The target is an antibiotic biosynthesis monooxygenase from Actinomycetes.

Target sequence: MSVVKINVLSVPEAQGEELEARFAKRAHSVDQAPGFEGFQMLRPTAGTESYYIVTQWDSEESFQAWAAQRTHRGPNESLSKQEGLLEFEIVEFD

Starting nanobody, numbered sequentially along the chain: EVQLVESGGGLVQPGGSLTLSCAASGFTISGVLMAWYRQAPGKKRELVAFIDDKDFNLYMDSVKGRFTISRDNAKNSVYLQMNSLRAEDTAVYYCAALSFFYFVASWGQGTLVTVSS

In silico complex, binder last:
């Protein structure tokens, strides 16, 4: 079942445009990872003041494998202790 | 083994200054997004500042103008200069390496900053 991992970033309003430009430049360096289904960067317009970086993976295992390989990470707890990490399963309807 | 080791924390009076240092080992910080987070008792770790691999720095509003993040790739280190410290800045400060999507890949052990008269 596909999972969604969202990083919620509190970005001062004056820095939003530069954040978007820096992210766009980095998009060229994004490697295709097994099970990666895509991403979206959401600019806040109402209801929140934060940017949302939404990533979709075909399974929790695919996300965890990517996180472990790409980031030279320490204990797996690193992702769960971060403020602004949201985790979802996609509900499918018939 | 990837390690991030913070230092420079301590007890300081309101209005004071501290410089935090983060020494990285097991990887080269060149080209890596680096950040400082902090965690007050009973709260989740919140982003304080990050620095990309070029000229872009981002600060949360409550520290902008008071804190400065910097990097020294030759020393494989990241710094946080904290000025005009306030009681609400009291927290354990963590150095972090970030992935492309800004997920935290690695945390340091933390260094305690206490701002109290």
């Amino acid at each position: 079942m596909s999972v969604v991992k969202i990083n919620v970033l509190s970005v001062p309003e004056a820095q939003g445009e530069e954040l978007e430009a820096r992210f766009a430049k980095r998009a060229h360096s994004v490697d295709q990872a097994p099970g990666f289904e895509g991403f979206q960067m959401l600019r806040p317009t109402a209801g929140t003041e934060s940017y949302y970086i939404v990533t979709q993976w075909d399974s929790e295992e695919s996300f965890q494998a990517w996180a472990a390989q790409r980031t030279h990470r320490g204990p797996n707890e690193s992702l769960s202790k971060q403020e602004g990490l949201l985790e979802f399963e996609i509900v499918e309807f018939d | 083994e990837v390690q991030l080791v913070e230092s420079g924390g301590g007890l300081v009076q309101p209005g004071g200054s501290l410089t935090l240092s983060c020494a990285a080992s097991g990887f080269t910080i060149s080209g890596v997004l680096m950040a400082w987070y902090r965690q007050a008792p009973g709260k989740k770790r919140e982003l304080v500042a990050f620095i990309d691999d070029k000229d872009f720095n981002l600060y949360m509003d409550s520290v902008k103008g008071r804190f400065t993040i910097s990097r020294d790739n030759a020393k494989n280190s990241v710094y946080l200069q904290m000025n005009s410290l306030r009681a609400e800045d009291t927290a354990v400060y963590y150095c972090a390496a970030l992935s492309f999507f800004y997920f935290v890949a690695s945390w340091g052990q933390g260094t305690l900053v206490t701002v109290s008269s």

All structures and binding effects here are computed predictions, not experimental measurements.

## Positions 102 and 106

What happens when the binder's CDR3 has arginine in place of Tyr102 and lysine in place of Ser106?

This mutant is predicted to bind far worse than the start, which remains the working design. Tyr102 lay against the target's Leu9, Leu19, Phe23 and Ile53, and Ser106 hydrogen-bonded to the backbone of target His72. The mutant cannot be placed reliably. A charge probably suits that hydrophobic patch poorly, though either mutation could be responsible.

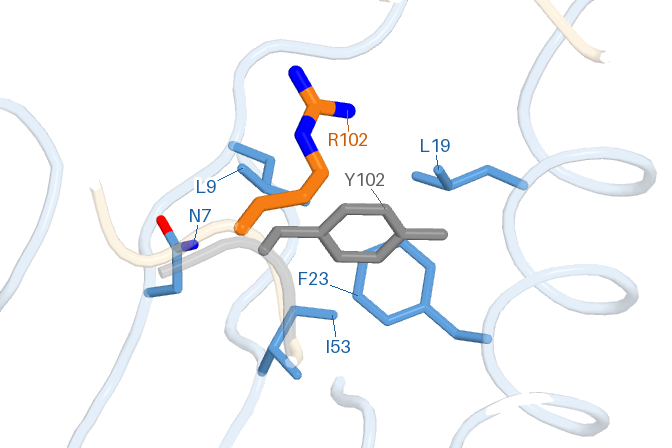
Arginine (orange) in place of Tyr102 (gray), with target Asn7, Leu9, Leu19, Phe23 and Ile53 in blue. In every panel, a dashed line is a polar contact in that particular model; the text goes by what most predictions agree on, which may be fewer bonds.

## Positions 58 and 100

How does the binder fare with valine in place of Leu58 in CDR2 and glutamine in place of Phe100 in CDR3?

It is a better predicted binder and becomes the working design. Val58 keeps the target's Val11 and Gln15 but loses Pro12. Gln100 keeps target Val30, giving up Phe23, Arg26 and Ala27. Meanwhile, binder Arg45 gains a backbone hydrogen bond with target Lys81, which binder Trp107 now touches too. A shift in seating may explain the gain, but neither mutation can be credited alone.

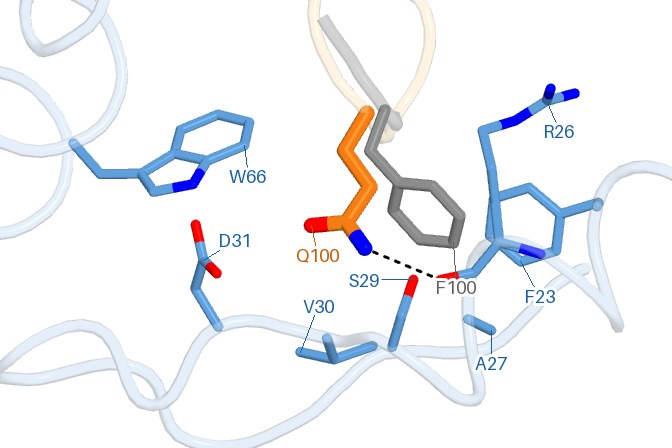
Glutamine in place of Phe100, with target Phe23, Arg26, Ala27 and Val30.

## Position 55

Does alanine in place of Asp55 in CDR2 matter?

Predicted binding is about the same, so Asp55 stays. The aspartate only grazed target Arg22, and alanine finds no lasting partner, suggesting that this carboxylate contributes little.

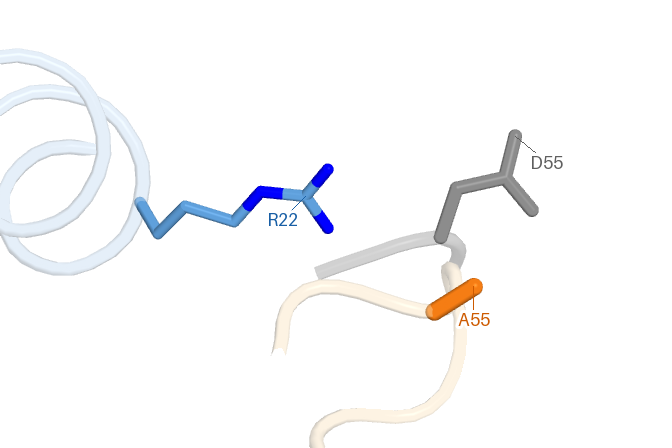
Alanine in place of Asp55, with target Arg22.

## Positions 99 and 103

What follows from tyrosine in place of Ser99 and glutamine in place of Phe103 in CDR3?

The mutant is expected to be a much weaker binder and is set aside. Ser99 touched target Trp66, while Phe103 rested against the target's Lys5, Asn7, Phe63, Trp66, Leu79 and Leu85. No dependable model of the new complex emerges. Losing a ring from largely nonpolar surroundings and crowding position 99 are both plausible causes.

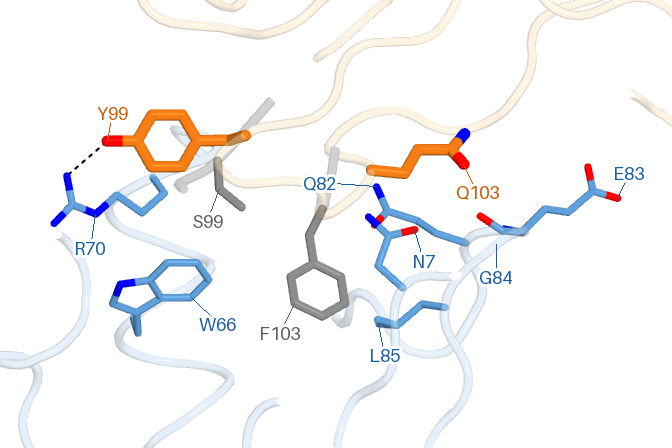
Tyrosine in place of Ser99 and glutamine in place of Phe103, with target Asn7, Trp66, Arg70 and Leu85.

## Position 54

What does reversing a CDR2 charge do, with aspartate in place of Lys54?

The mutant is predicted to bind more tightly, and Asp54 is carried forward. Lysine brushed the like-charged Arg22 on a target helix. Aspartate forms a salt bridge with that arginine and hydrogen-bonds to it through the backbone, so attraction probably replaces repulsion.

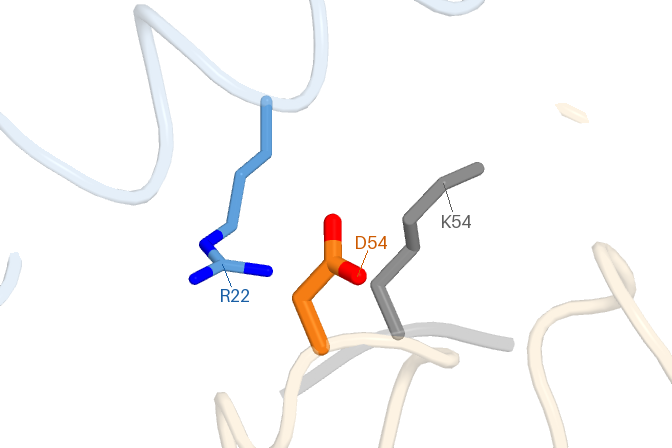
Aspartate in place of Lys54, with target Arg22.

## Threonine at 33

How does threonine in place of Leu33 in CDR1 compare?

It scores about level with the working design and is not kept. Leucine leaned on target Arg26, which the shorter threonine scarcely reaches. That contact seems to be worth little.

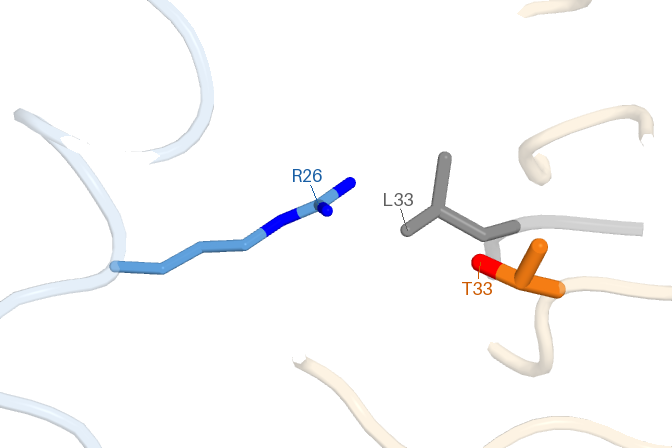
Threonine in place of Leu33, with target Arg26.

## Positions 100 and 102

What if CDR3 carries tyrosine in place of Gln100 and asparagine in place of Tyr102?

This is a poorer predicted binder, and both mutations are dropped. Tyr100 touches target Arg26 and Ser29, where glutamine touched Arg26 and Val30. Asn102 retains the backbone hydrogen bond to target Asn7 and contact with Leu9, but loses Leu19 and Ile53. Reduced hydrophobic coverage is a likely cost, although the paired mutations leave the cause uncertain.

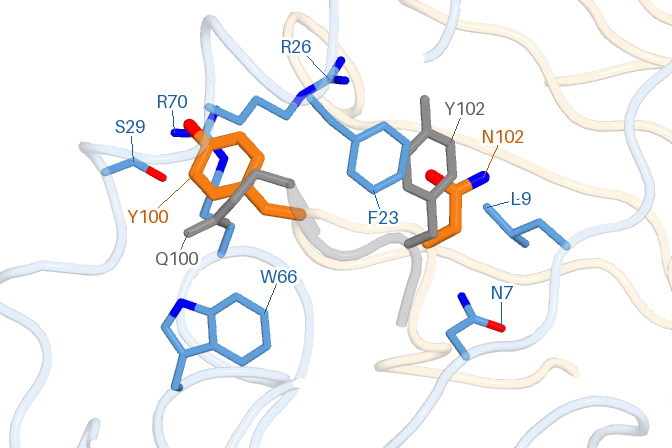
Tyrosine in place of Gln100 and asparagine in place of Tyr102, with target Asn7, Leu9, Arg26 and Ser29.

## Position 106

What is the effect of arginine in place of Ser106 in CDR3?

Expected binding hardly changes, and serine is retained. Serine skimmed target Arg70, whereas arginine makes a salt bridge with target Glu77 and a hydrogen bond to the His72 backbone. The cost of ordering and desolvating a long, charged side chain may cancel those gains.

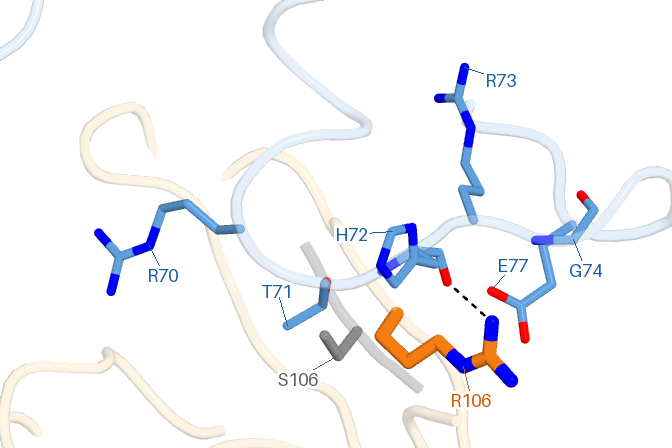
Arginine in place of Ser106, with target Arg70, His72 and Glu77.

## Glutamine at 33

How does CDR1 respond to glutamine in place of Leu33?

The mutant scores above the working design and replaces it. Position 33 trades contact with target Arg26 for a hydrogen bond to Arg70, in a target loop. The binder's Gly31 and Gln100 also pick up Arg70. Glutamine may help because it combines a hydrogen-bond acceptor, which leucine lacks, with more reach than threonine.

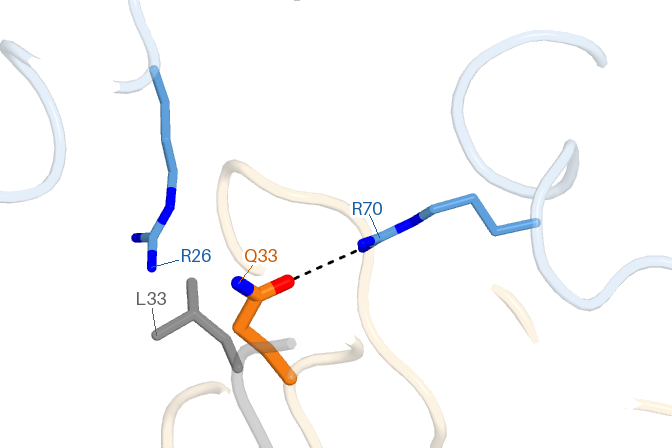
Glutamine in place of Leu33, with target Arg26 and Arg70.

## Position 100

What comes of proline in place of Gln100 in CDR3?

The two are predicted to bind about equally well, so glutamine stays. Each rests against target Arg70, and the glutamine's amide appears dispensable.

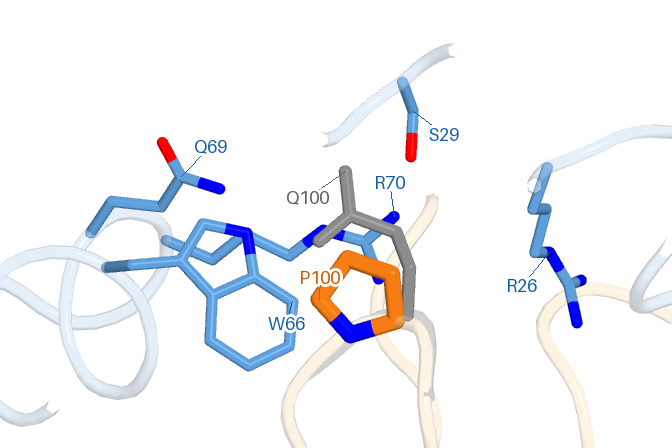
Proline in place of Gln100, with target Arg26, Ser29, Trp66 and Arg70.

## Tryptophan at 27

Does tryptophan in place of Phe27 in CDR1 make a difference?

Predicted binding is essentially unchanged, and the working design keeps Phe27. Both rings meet target Thr71, and the larger one finds no additional partner.

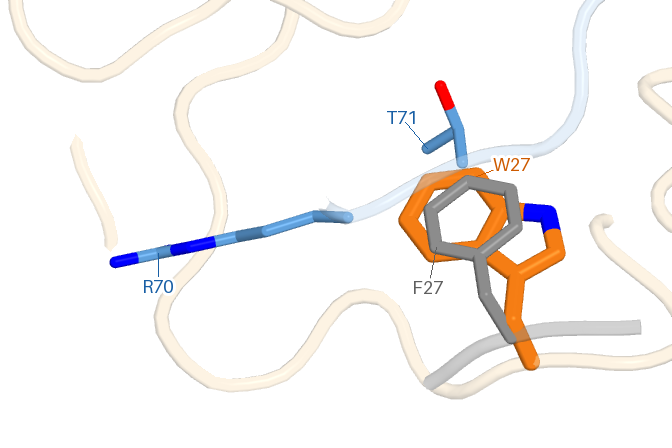
Tryptophan in place of Phe27, with target Arg70 and Thr71.

## Position 99

What happens with aspartate in place of Ser99 in CDR3?

This mutant is expected to be a stronger binder and becomes the working design. Aspartate preserves serine's contact with target Trp66 and adds a salt bridge to Arg70. The binder's Gly31 and Gln33 lose their hydrogen bonds to that arginine, while its Phe27 and Val32 settle against target His72. The charge pair and new packing apparently outweigh the losses.

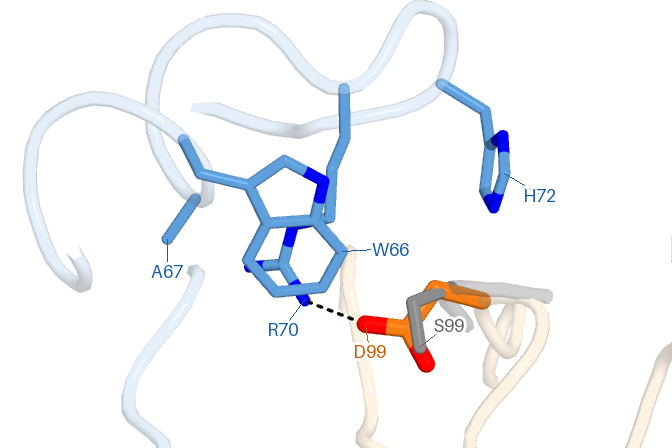
Aspartate in place of Ser99, with target Trp66, Arg70 and His72.

## Histidine at 27

How does the binder do with histidine in place of Phe27?

It scores about the same, and the mutation is not adopted. Phenylalanine lay against target His72, whereas histidine only glances off Thr71. Other contacts with that loop rearrange, and a new salt bridge from binder Glu1 to target Arg73 may offset what is lost.

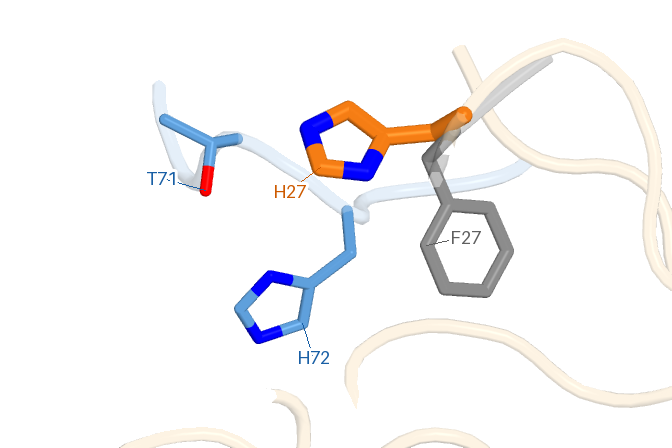
Histidine in place of Phe27, with target Thr71 and His72.

## Aspartate at 105

What does aspartate in place of Ala105 do in CDR3?

The mutant is predicted to bind more weakly, so alanine stays. Alanine sat against target Arg70 and His72, with a backbone hydrogen bond to Gly74. Aspartate keeps all of this and adds a salt bridge to Arg70 and a hydrogen bond to His72. These contacts do not explain the decline, though partly burying a charge could be costly.

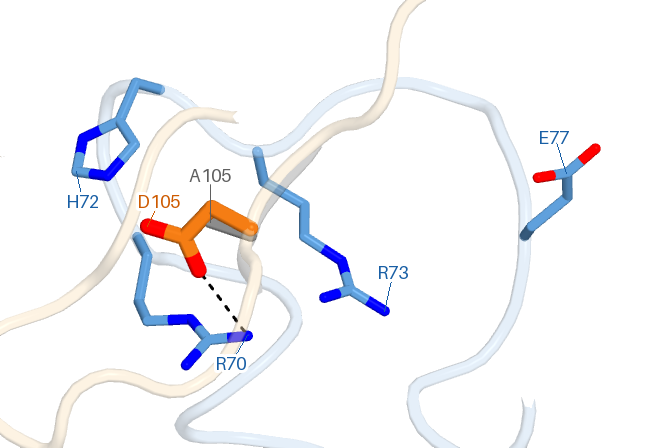
Aspartate in place of Ala105, with target Arg70, His72, Arg73 and Glu77.

## Lysine at 105

What about lysine in place of the binder's Ala105?

It scores below the working design and is discarded. Lysine still touches target Arg70 but loses His72 and the backbone bond with Gly74. The binder's Val2 and Phe27 also lose contacts with that loop. Since both charges fare worse, the site seems to prefer a small, neutral residue.

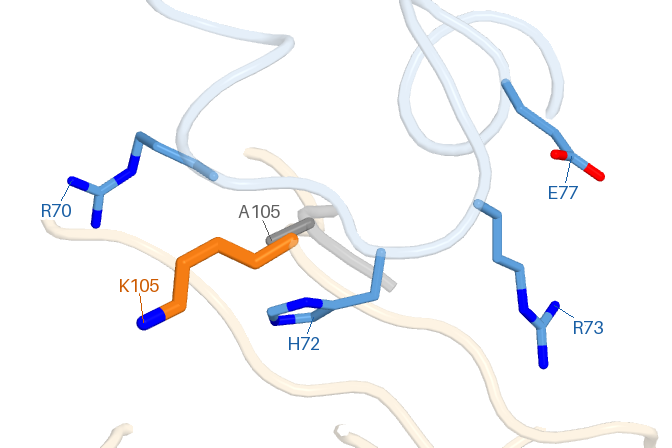
Lysine in place of Ala105, with target Arg70, His72, Arg73 and Glu77.

## Position 97

What results from threonine in place of Ala97 in CDR3?

It is a comparable predicted binder, and Ala97 is retained. Both residues touch target His72. Threonine adds a hydrogen bond to its backbone, but the binder's Leu98 and Ser106 lose their bonds to the same residue, which suggests a roughly even trade.

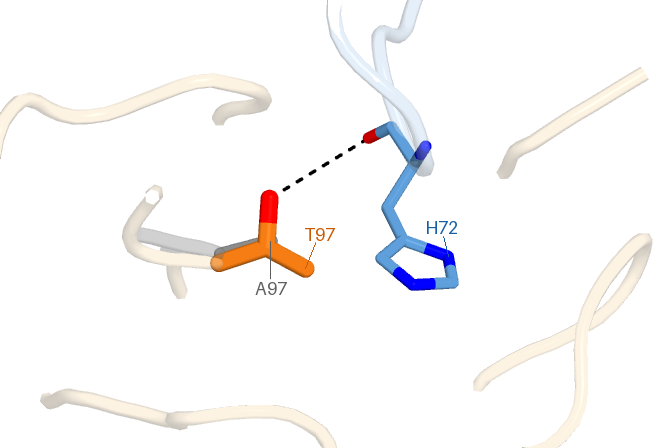
Threonine in place of Ala97, with target His72.

## What the predictions favor

The best design has glutamine in place of Leu33, aspartate in place of Lys54, valine in place of Leu58, aspartate in place of Ser99 and glutamine in place of Phe100. It is predicted to bind far better than the start, with a confidently modelled interface.

Its sequence: EVQLVESGGGLVQPGGSLTLSCAASGFTISGVQMAWYRQAPGKKRELVAFIDDDDFNVYMDSVKGRFTISRDNAKNSVYLQMNSLRAEDTAVYYCAALDQFYFVASWGQGTLVTVSS

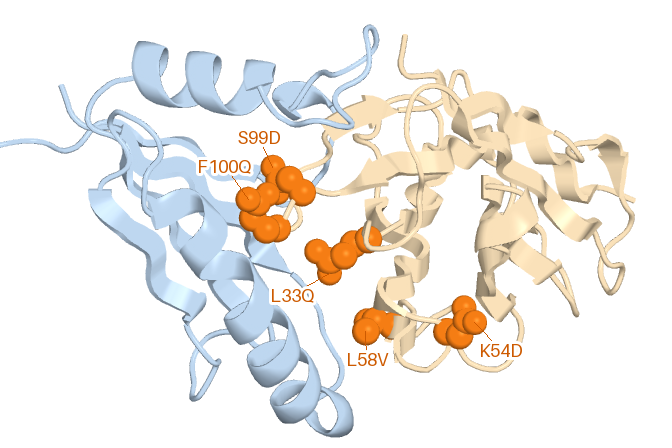
The final complex, with the target pale blue, the binder pale orange and the side chains that differ from the start as orange spheres.

The predictions favor an aromatic core in the binder's CDR3. Phe101 sits among the target's Phe23, Val30, Phe36, Phe39 and Trp66. Tyr102 covers target Leu9, Leu19 and Ile53, and Phe103 meets target Leu79 and Leu85. Backbone hydrogen bonds tie this stretch to Asn7 on a target strand, while binder Phe56 lies along the helix bearing Leu19 and Arg22. The case for Phe101 and Phe56 rests on contacts alone, as neither is mutated.

Around that core, the target's arginines favor well-placed acidic or polar partners: aspartate at binder positions 54 and 99, and glutamine at 33. The pairings can shift, since the final model keeps Asp99 with target Arg70 but shows binder Asp52, rather than Asp54, bridging to Arg22, and Gln33 resting on target Arg26. Binder positions 27, 55, 97, 100 and 106 each tolerate the single mutations tried.

The predictions argue against either charge at binder position 105 and, on the evidence of paired mutations only, against replacing the rings at 102 and 103 with charged or amide side chains. An extra salt bridge or hydrogen bond is not by itself enough to improve predicted binding.